# Designing a minibinder for an ArnR1-like winged helix-turn-helix protein

A lysine, long and positively charged, stands beside a patch of leucine, methionine and aromatic side chains on the target, an ArnR1-like winged helix-turn-helix domain-containing protein from unclassified Nitrososphaerota. Every structure and outcome described here comes from computation, not measurement.

The target, possibly one domain of the full protein: MSAAYGTNLMSSVMEGKTISRKVNFRCKHEILRDILGYVKEQPRIKTHIMHHCNLSYTMLSFYLQLCIGMGLLVWDLSNSGALRITESGHRLFQVLMMLKGGM

The starting binder, 83 residues long: DKELAELFELGIEELKRLMKKEYELFKIILREQFPELSEEEKKEIERQYKEELDRDLAEIEKFARKFRKKMRKKEKKEKKKKQ

This is the structural model for those sequences.
């Protein structure tokens, strides 16, 4: 019972508020790759990123905070509500593509 | 090939730095969005999250070893063709 409670709580936090337990490194870097790849083409608003990347609101919020905090994305001052990719984001995207295809 | 290997190594290091910052961000968000959890519960969740990230870091190293081995084999084949 307590083990089941601990597992359920962790799953709820990971899936409902942050990254799910089912989301391992490969799932995490795939999400990052999708977000960066989508935003690198042009600035994108949050709801468009959420729809394109098939993310829950909680997952979107976590990844956007991560990307902004790491300097991979920034708010586009010329396009209110949109995020644009930075040079650091471009570099990380290239690495994530190498991981995907082995190149 | 030498340039590709260098870019790969730099990118791997960048990804590792990102994963360390991901853990710090997770701790902040956990405490902001779940203040009702006891300190012991928060620390257990953080510990389990860190364990998952450590496993992910191990997978990155495993992938890097495979990549380096593949690049050495490719380099040997190219040297053989030139001879």
């Amino acid at each position: 019972m307590s083990a089941a409670y601990g597992t359920n709580l962790m799953s709820s936090v990971m899936e409902g508020k942050t990254i799910s337990r089912k989301v391992n490194f490969r799932c995490k870097h795939e999400i990052l790759r999708d977000i960066l790849g989508y935003v690198k083409e042009q600035p994108r608003i949050k709801t468009h990123i959420m729809h394109h990347c098939n993310l829950s609101y909680t997952m979107l919020s976590f990844y956007l905070q991560l990307c902004i905090g790491m300097g991979l994305l920034v708010w586009d001052l010329s396009n209110s509500g949109a995020l644009r990719i930075t040079e650091s984001g471009h570099r990380l995207f290239q690495v994530l593509m190498m991981l995907k295809g082995g190149m | 090939d030498k340039e590709l290997a260098e870019l790969f190594e730099l990118g791997i290091e960048e990804l590792k730095r990102l994963m360390k910052k991901e853990y710090e961000l997770f701790k902040i968000i956990l405490r902001e969005q779940f203040p009702e959890l006891s300190e012991e519960e928060k620390k257990e969740i953080e510990r389990q999250y860190k364990e998952e990230l450590d496993r992910d870091l191990a997978e990155i190293e495993k992938f890097a070893r495979k990549f380096r081995k593949k690049m050495r084999k490719k380099e040997k084949k190219e040297k053989k063709k030139k001879q």

The binder presents two helices to the target. Each candidate is made from the best design so far and compared with it, and every edit refers to a binder position.

## Around the target's Lys28 and Phe62

What does E59D do in the second helix? It makes no appreciable difference in silico and is not kept. Glu59 has no steady partner, and the shorter Asp59 only grazes the target's Met103. The binder shifts, bringing its Met19 against the target's His29, without a net gain.

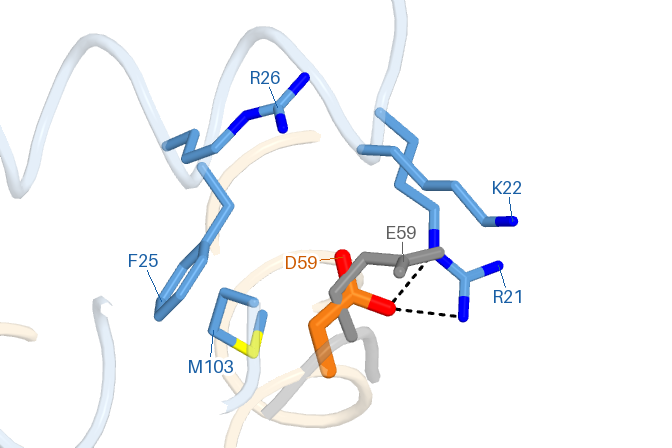
E59D is shown near the target's Phe25 and Met103, with the old side chain gray, the new one orange and target residues blue. Here and below, any dashes link polar atoms that lie close in one sampled model; the text follows the consensus of the predictions, so the two can differ.

How does E22Q/F34G/I60M fare? The combination is expected to hurt and is dropped. Beforehand, Glu22 forms a salt bridge with the target's Lys28 and rests on Phe62 and Leu66, while the binder's Phe34 and Ile60 meet the target's Val13 and Phe25, respectively. The candidate cannot be placed reliably. Losing a charge or a ring could matter, but the edits cannot be judged separately.

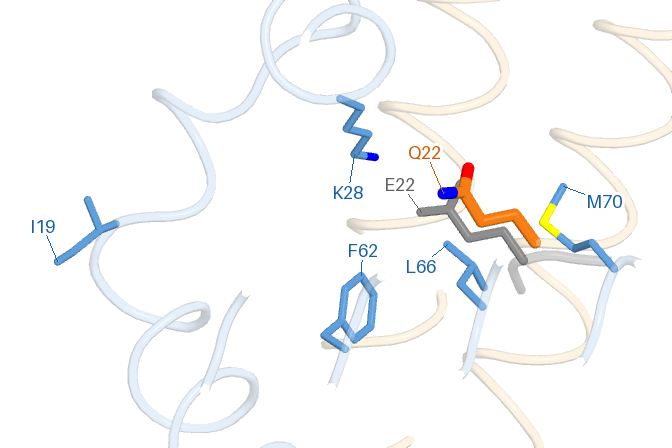
E22Q is shown with the target's Lys28, Phe62, Leu66 and Met70.

What happens when Y49E replaces a ring with an acid? The candidate performs about the same in silico, so the starting design stays. Tyr49 only brushes the target's Lys28 and Phe62, whereas Glu49 forms salt bridges with its Lys17 and Arg21. Such exposed charge pairs compete with water, which may limit their value.

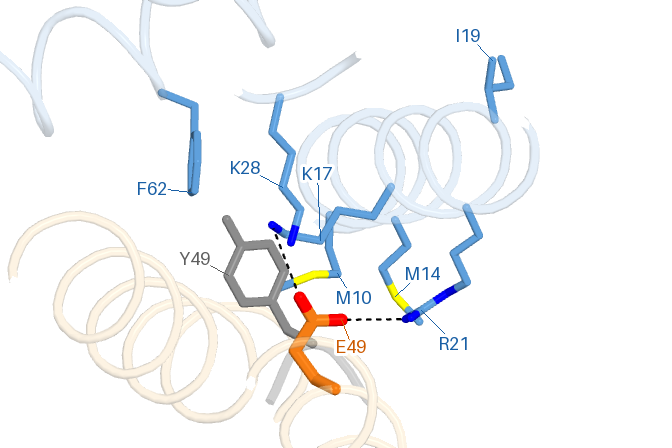
Y49E is shown with the target's Lys17, Arg21, Lys28 and Phe62.

Does the extra reach of D56E matter? It is computed to be neutral and is not adopted. Asp56 lies against the target's Phe25 and pairs with Lys28. Glu56 keeps that salt bridge and trades the Phe25 contact for packing on Lys28 and a hydrogen bond to its backbone. Either acid seems to serve.

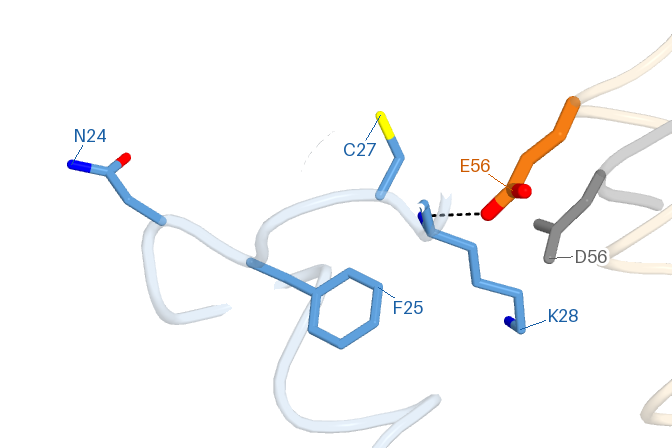
D56E is shown beside the target's Phe25 and Lys28.

What comes of L25Y in the first helix? It is expected neither to help nor to hurt, and Leu25 stays. The leucine touches the target's Phe62, Gln65 and Leu66, while the bulkier tyrosine retains only Leu66. The binder shifts and its Met19 reaches the target's His29, perhaps offsetting the loss.

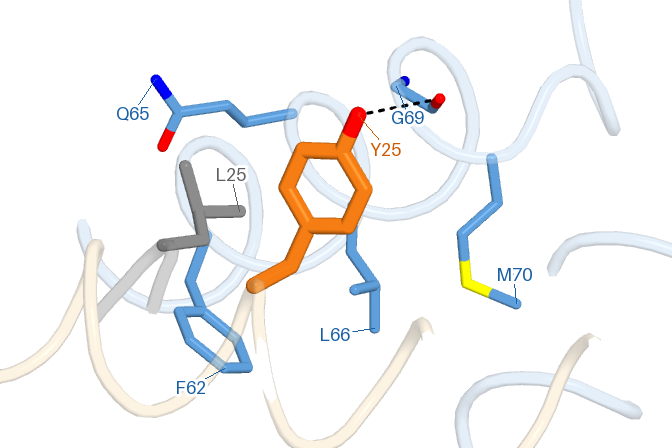
L25Y is shown with the target's Phe62, Gln65 and Leu66.

How does Q48M/Y49I/E52T compare? It underperforms in silico and is set aside. Gln48 has no steady partner, Tyr49 makes only light contact, and Glu52 just skims the target's Arg21. No dependable binding arrangement emerges for the candidate, and these sparse original contacts do not explain why.

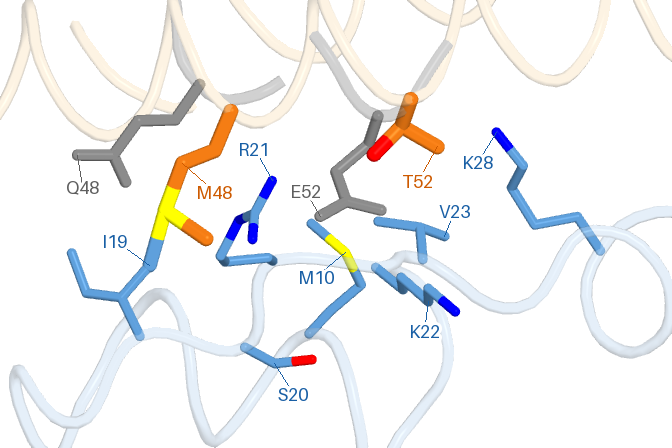
Q48M and E52T are shown near the target's Ile19, Arg21 and Lys28.

## Along the first helix

What does Q33M do at the end of this helix? It is computed to be favorable and becomes the best design so far. Gln33 hardly reaches the target's Lys17, but Met33 settles against Phe62, plausibly because a flexible, nonpolar chain fits well against a ring.

The whole binder also moves. Its Glu22 and Leu25 leave the target's Phe62, and its Leu18 leaves Leu32. In exchange, the binder's Glu14 hydrogen-bonds to Ser88, its Lys21 bonds to the backbone of Gly69, and its Glu22 meets Met70. The benefit may come partly from this new seating.

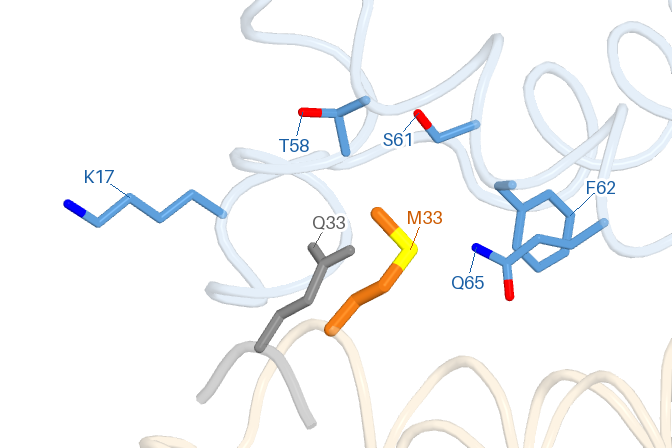
Q33M is shown with the target's Lys17, Ser61 and Phe62.

With Met33 in place, what does L18Y bring? The computed outcome is essentially unchanged, so Leu18 remains. Tyrosine preserves the leucine's contacts with the target's Met70 and Leu92, adds Leu72 and hydrogen-bonds to Ser88. However, the binder shifts and, among other changes, its Phe34 loses the target's Met14. Local gains need not improve the whole interface.

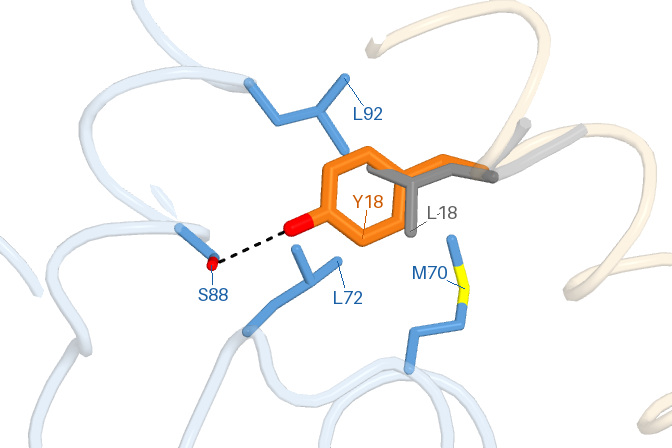
L18Y is shown with the target's Met70, Leu72, Ser88 and Leu92.

What is the effect of F26Y/E44W/E52K? The set is expected to hurt badly and is discarded. Phe26 rests on the target's Phe62, while Glu44 and Glu52 lack steady partners. The candidate has no trustworthy placement. A hydroxyl in a nonpolar contact or a lysine near the target's basic residues might be costly, but no edit is isolated.

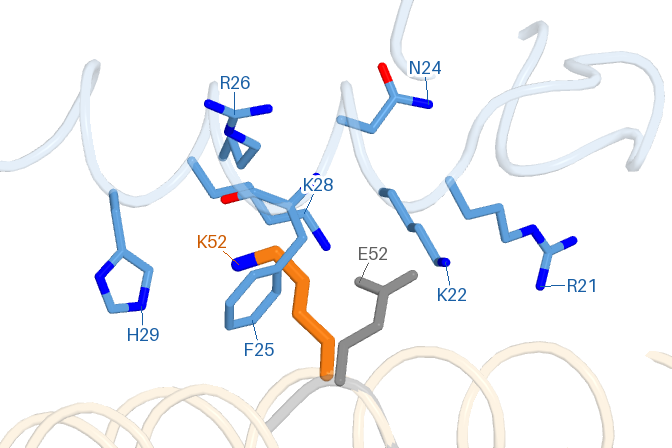
E52K, overlaid on the earlier design's pose, is shown near the target's Arg21, Lys22 and Lys28.

Does it matter when I29V removes a single carbon? The edit is computed to be unfavorable, and Ile29 stays. The isoleucine lies against the target's Phe62 and Gln65, whereas the valine version yields no reliable complex. The shorter side chain probably leaves this contact underfilled.

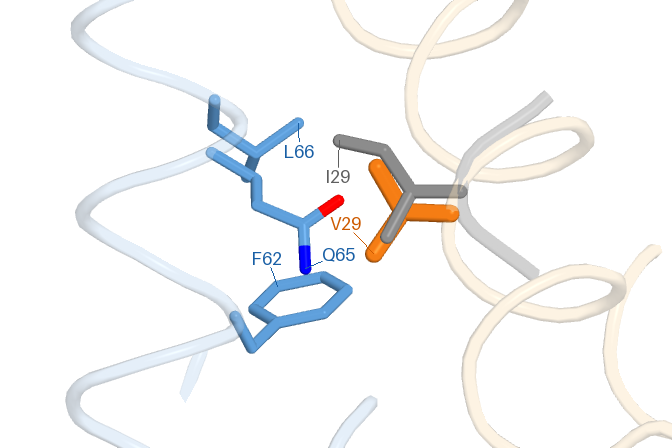
I29V is shown with the target's Phe62, Gln65 and Leu66.

## The borders of the hydrophobic patch

What does the hydroxyl of F63Y change? The candidate comes out about level in silico and is not retained. The binder's Phe63 covers the target's Met98, Leu99 and Gly102, while the tyrosine covers Leu99 and Met103. This spot appears to accept either ring.

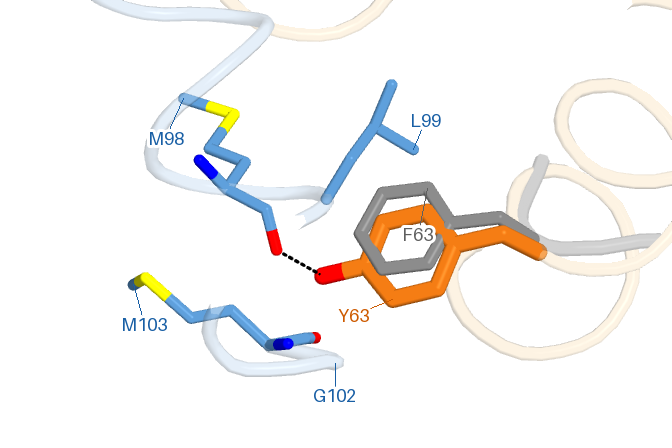
F63Y is shown with the target's Met98, Leu99, Gly102 and Met103.

How does the charge reversal E22K turn out? It underperforms in silico and is dropped. Glu22 now lies against the target's Leu66 and Met70, and the lysine version cannot be positioned with confidence. A positive charge is probably ill suited to a nonpolar surface so near the target's Lys28.

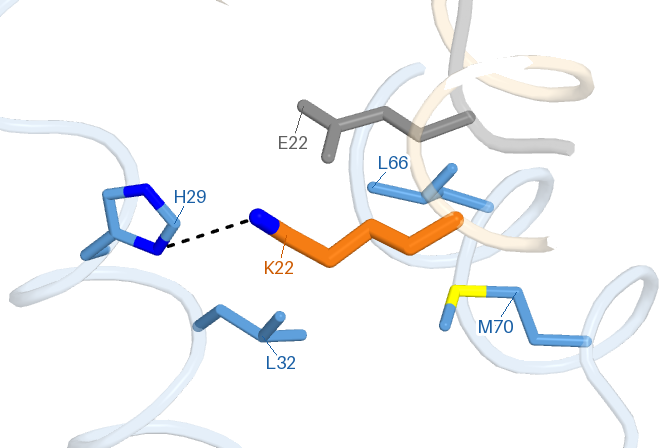
E22K is shown with the target's Leu32, Leu66 and Met70.

What follows from neutralizing an acid with E52Q? No real change is expected, and Glu52 stays. The glutamate has no steady contact, while glutamine touches the target's Asn24, and the binder's Glu22 regains its salt bridge with Lys28. The charge at position 52 seems dispensable in this design.

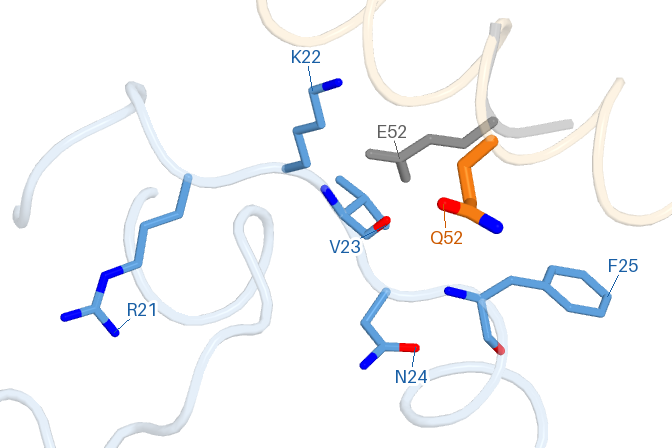
E52Q is shown near the target's Arg21, Asn24 and Phe25.

What about a charge reversal with E14K? It is computed to be strongly unfavorable and is not kept. Glu14 hydrogen-bonds to the target's Ser88 and forms a salt bridge with Arg91. With lysine, no convincing complex appears, probably because attraction to the arginine turns into repulsion.

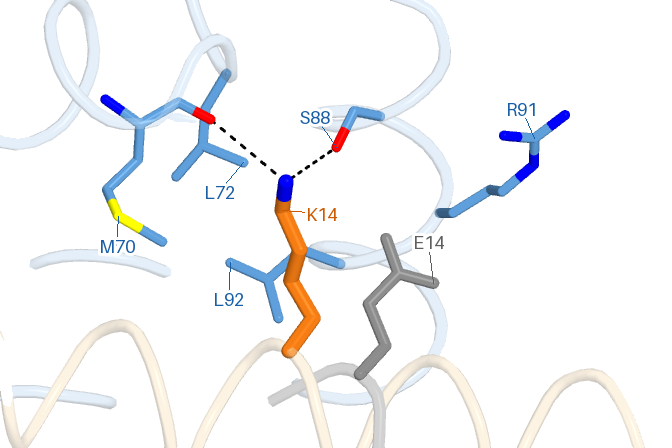
E14K is shown with the target's Ser88, Arg91 and Leu92.

How does F34I fare in the loop between the binder's helices? It underperforms by a wide margin in silico, so Phe34 stays. The ring rests on the target's Met14, and the isoleucine version has no well-defined placement. Both residues are hydrophobic, which suggests that the ring's reach or shape matters, either for packing or for the loop itself.

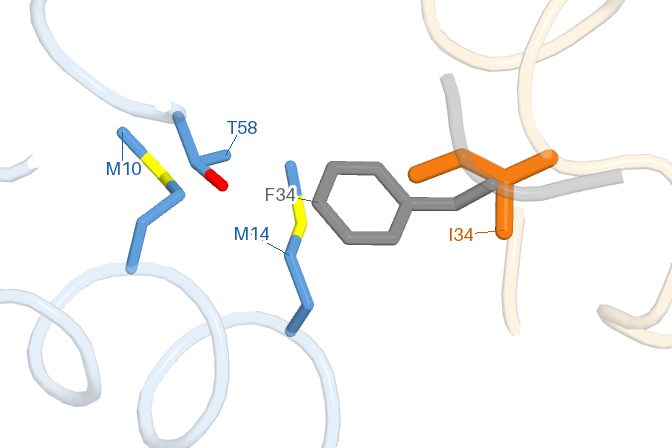
F34I, overlaid on the earlier design's pose, is shown with the target's Met10, Met14 and Thr58.

## The surface around the target's His29 and Leu66

What does L15Y/Y49E/F63Y do? It is expected to help greatly, and all three edits join Met33 in the best design so far. Leu15 touches the target's Leu92 and Val95. Tyr15 keeps both, extends to Leu99 and His29, and hydrogen-bonds to the histidine, so both its ring and its hydroxyl find partners.

Position 49 goes from packing against the target's Lys28 to forming a salt bridge with it, and the binder's Glu22 also pairs with that lysine. Position 63 keeps the target's Met98 and Leu99 and trades Gly102 for Met103. Y49E and F63Y are each neutral alone in earlier candidates, but L15Y is never tried alone, so the credit belongs to the combination.

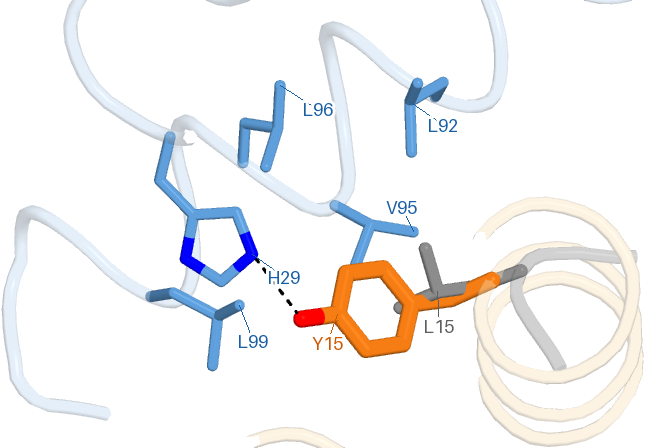
L15Y is shown with the target's His29, Leu92, Val95 and Leu99.

What happens when E22F exchanges an acid for a ring? It outperforms the best design so far in silico and is kept. Glu22 pairs with the target's Lys28 and lies on Leu66 and Met70. Phe22 gives up the salt bridge, still touches those residues, and also reaches the target's Leu32 and Tyr63. This mostly nonpolar pocket seems to suit a ring better than either charge, and acids on the binder's second helix remain to pair with Lys28.

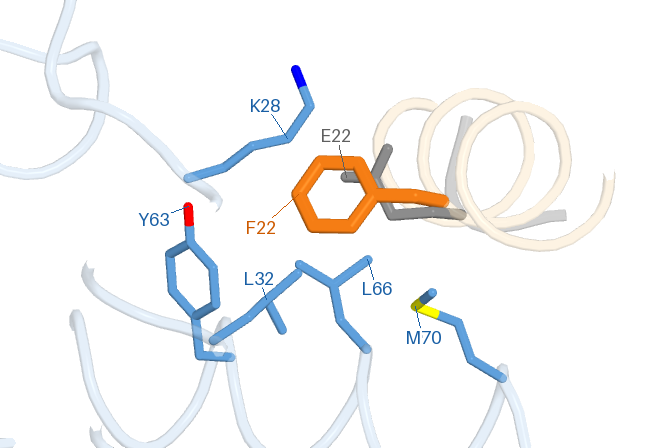
E22F is shown with the target's Lys28, Leu32, Tyr63, Leu66 and Met70.

## The whole interface

The best design overall carries L15Y/E22F/Q33M/Y49E/F63Y. It far outperforms the starting design in silico, and its interface is predicted with confidence.

Its sequence: DKELAELFELGIEEYKRLMKKFYELFKIILREMFPELSEEEKKEIERQEKEELDRDLAEIEKYARKFRKKMRKKEKKEKKKKQ

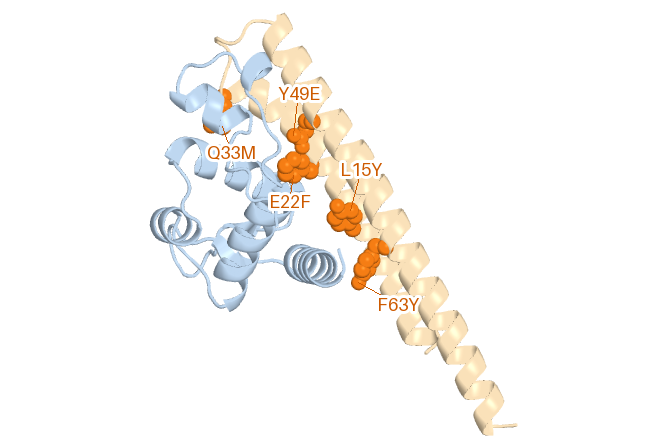
The final complex is shown with the target pale blue, the binder pale orange and side chains that differ from the start as orange spheres.

The predictions favor a broad hydrophobic face on the binder's first helix. Phe22 fills the pocket at the target's Leu32, Tyr63 and Leu66, with the binder's Leu18 and Leu25 covering Met70 alongside. The binder's Phe26, Ile29, Met33 and loop residue Phe34 surround the target's Phe62. Toward the other end, its Tyr15 bonds to the target's His29 and shares Leu99 with position 63, where either phenylalanine or tyrosine serves.

At the margins, the predictions favor acids facing the target's bases. Glu14 pairs with the target's Arg91, while the binder's Glu49, Glu52 and Asp56 gather around Lys28, although single edits at those three positions change little. They disfavor lysine at binder positions 14 and 22, shortening Ile29 to valine, and replacing the ring of Phe34 with isoleucine.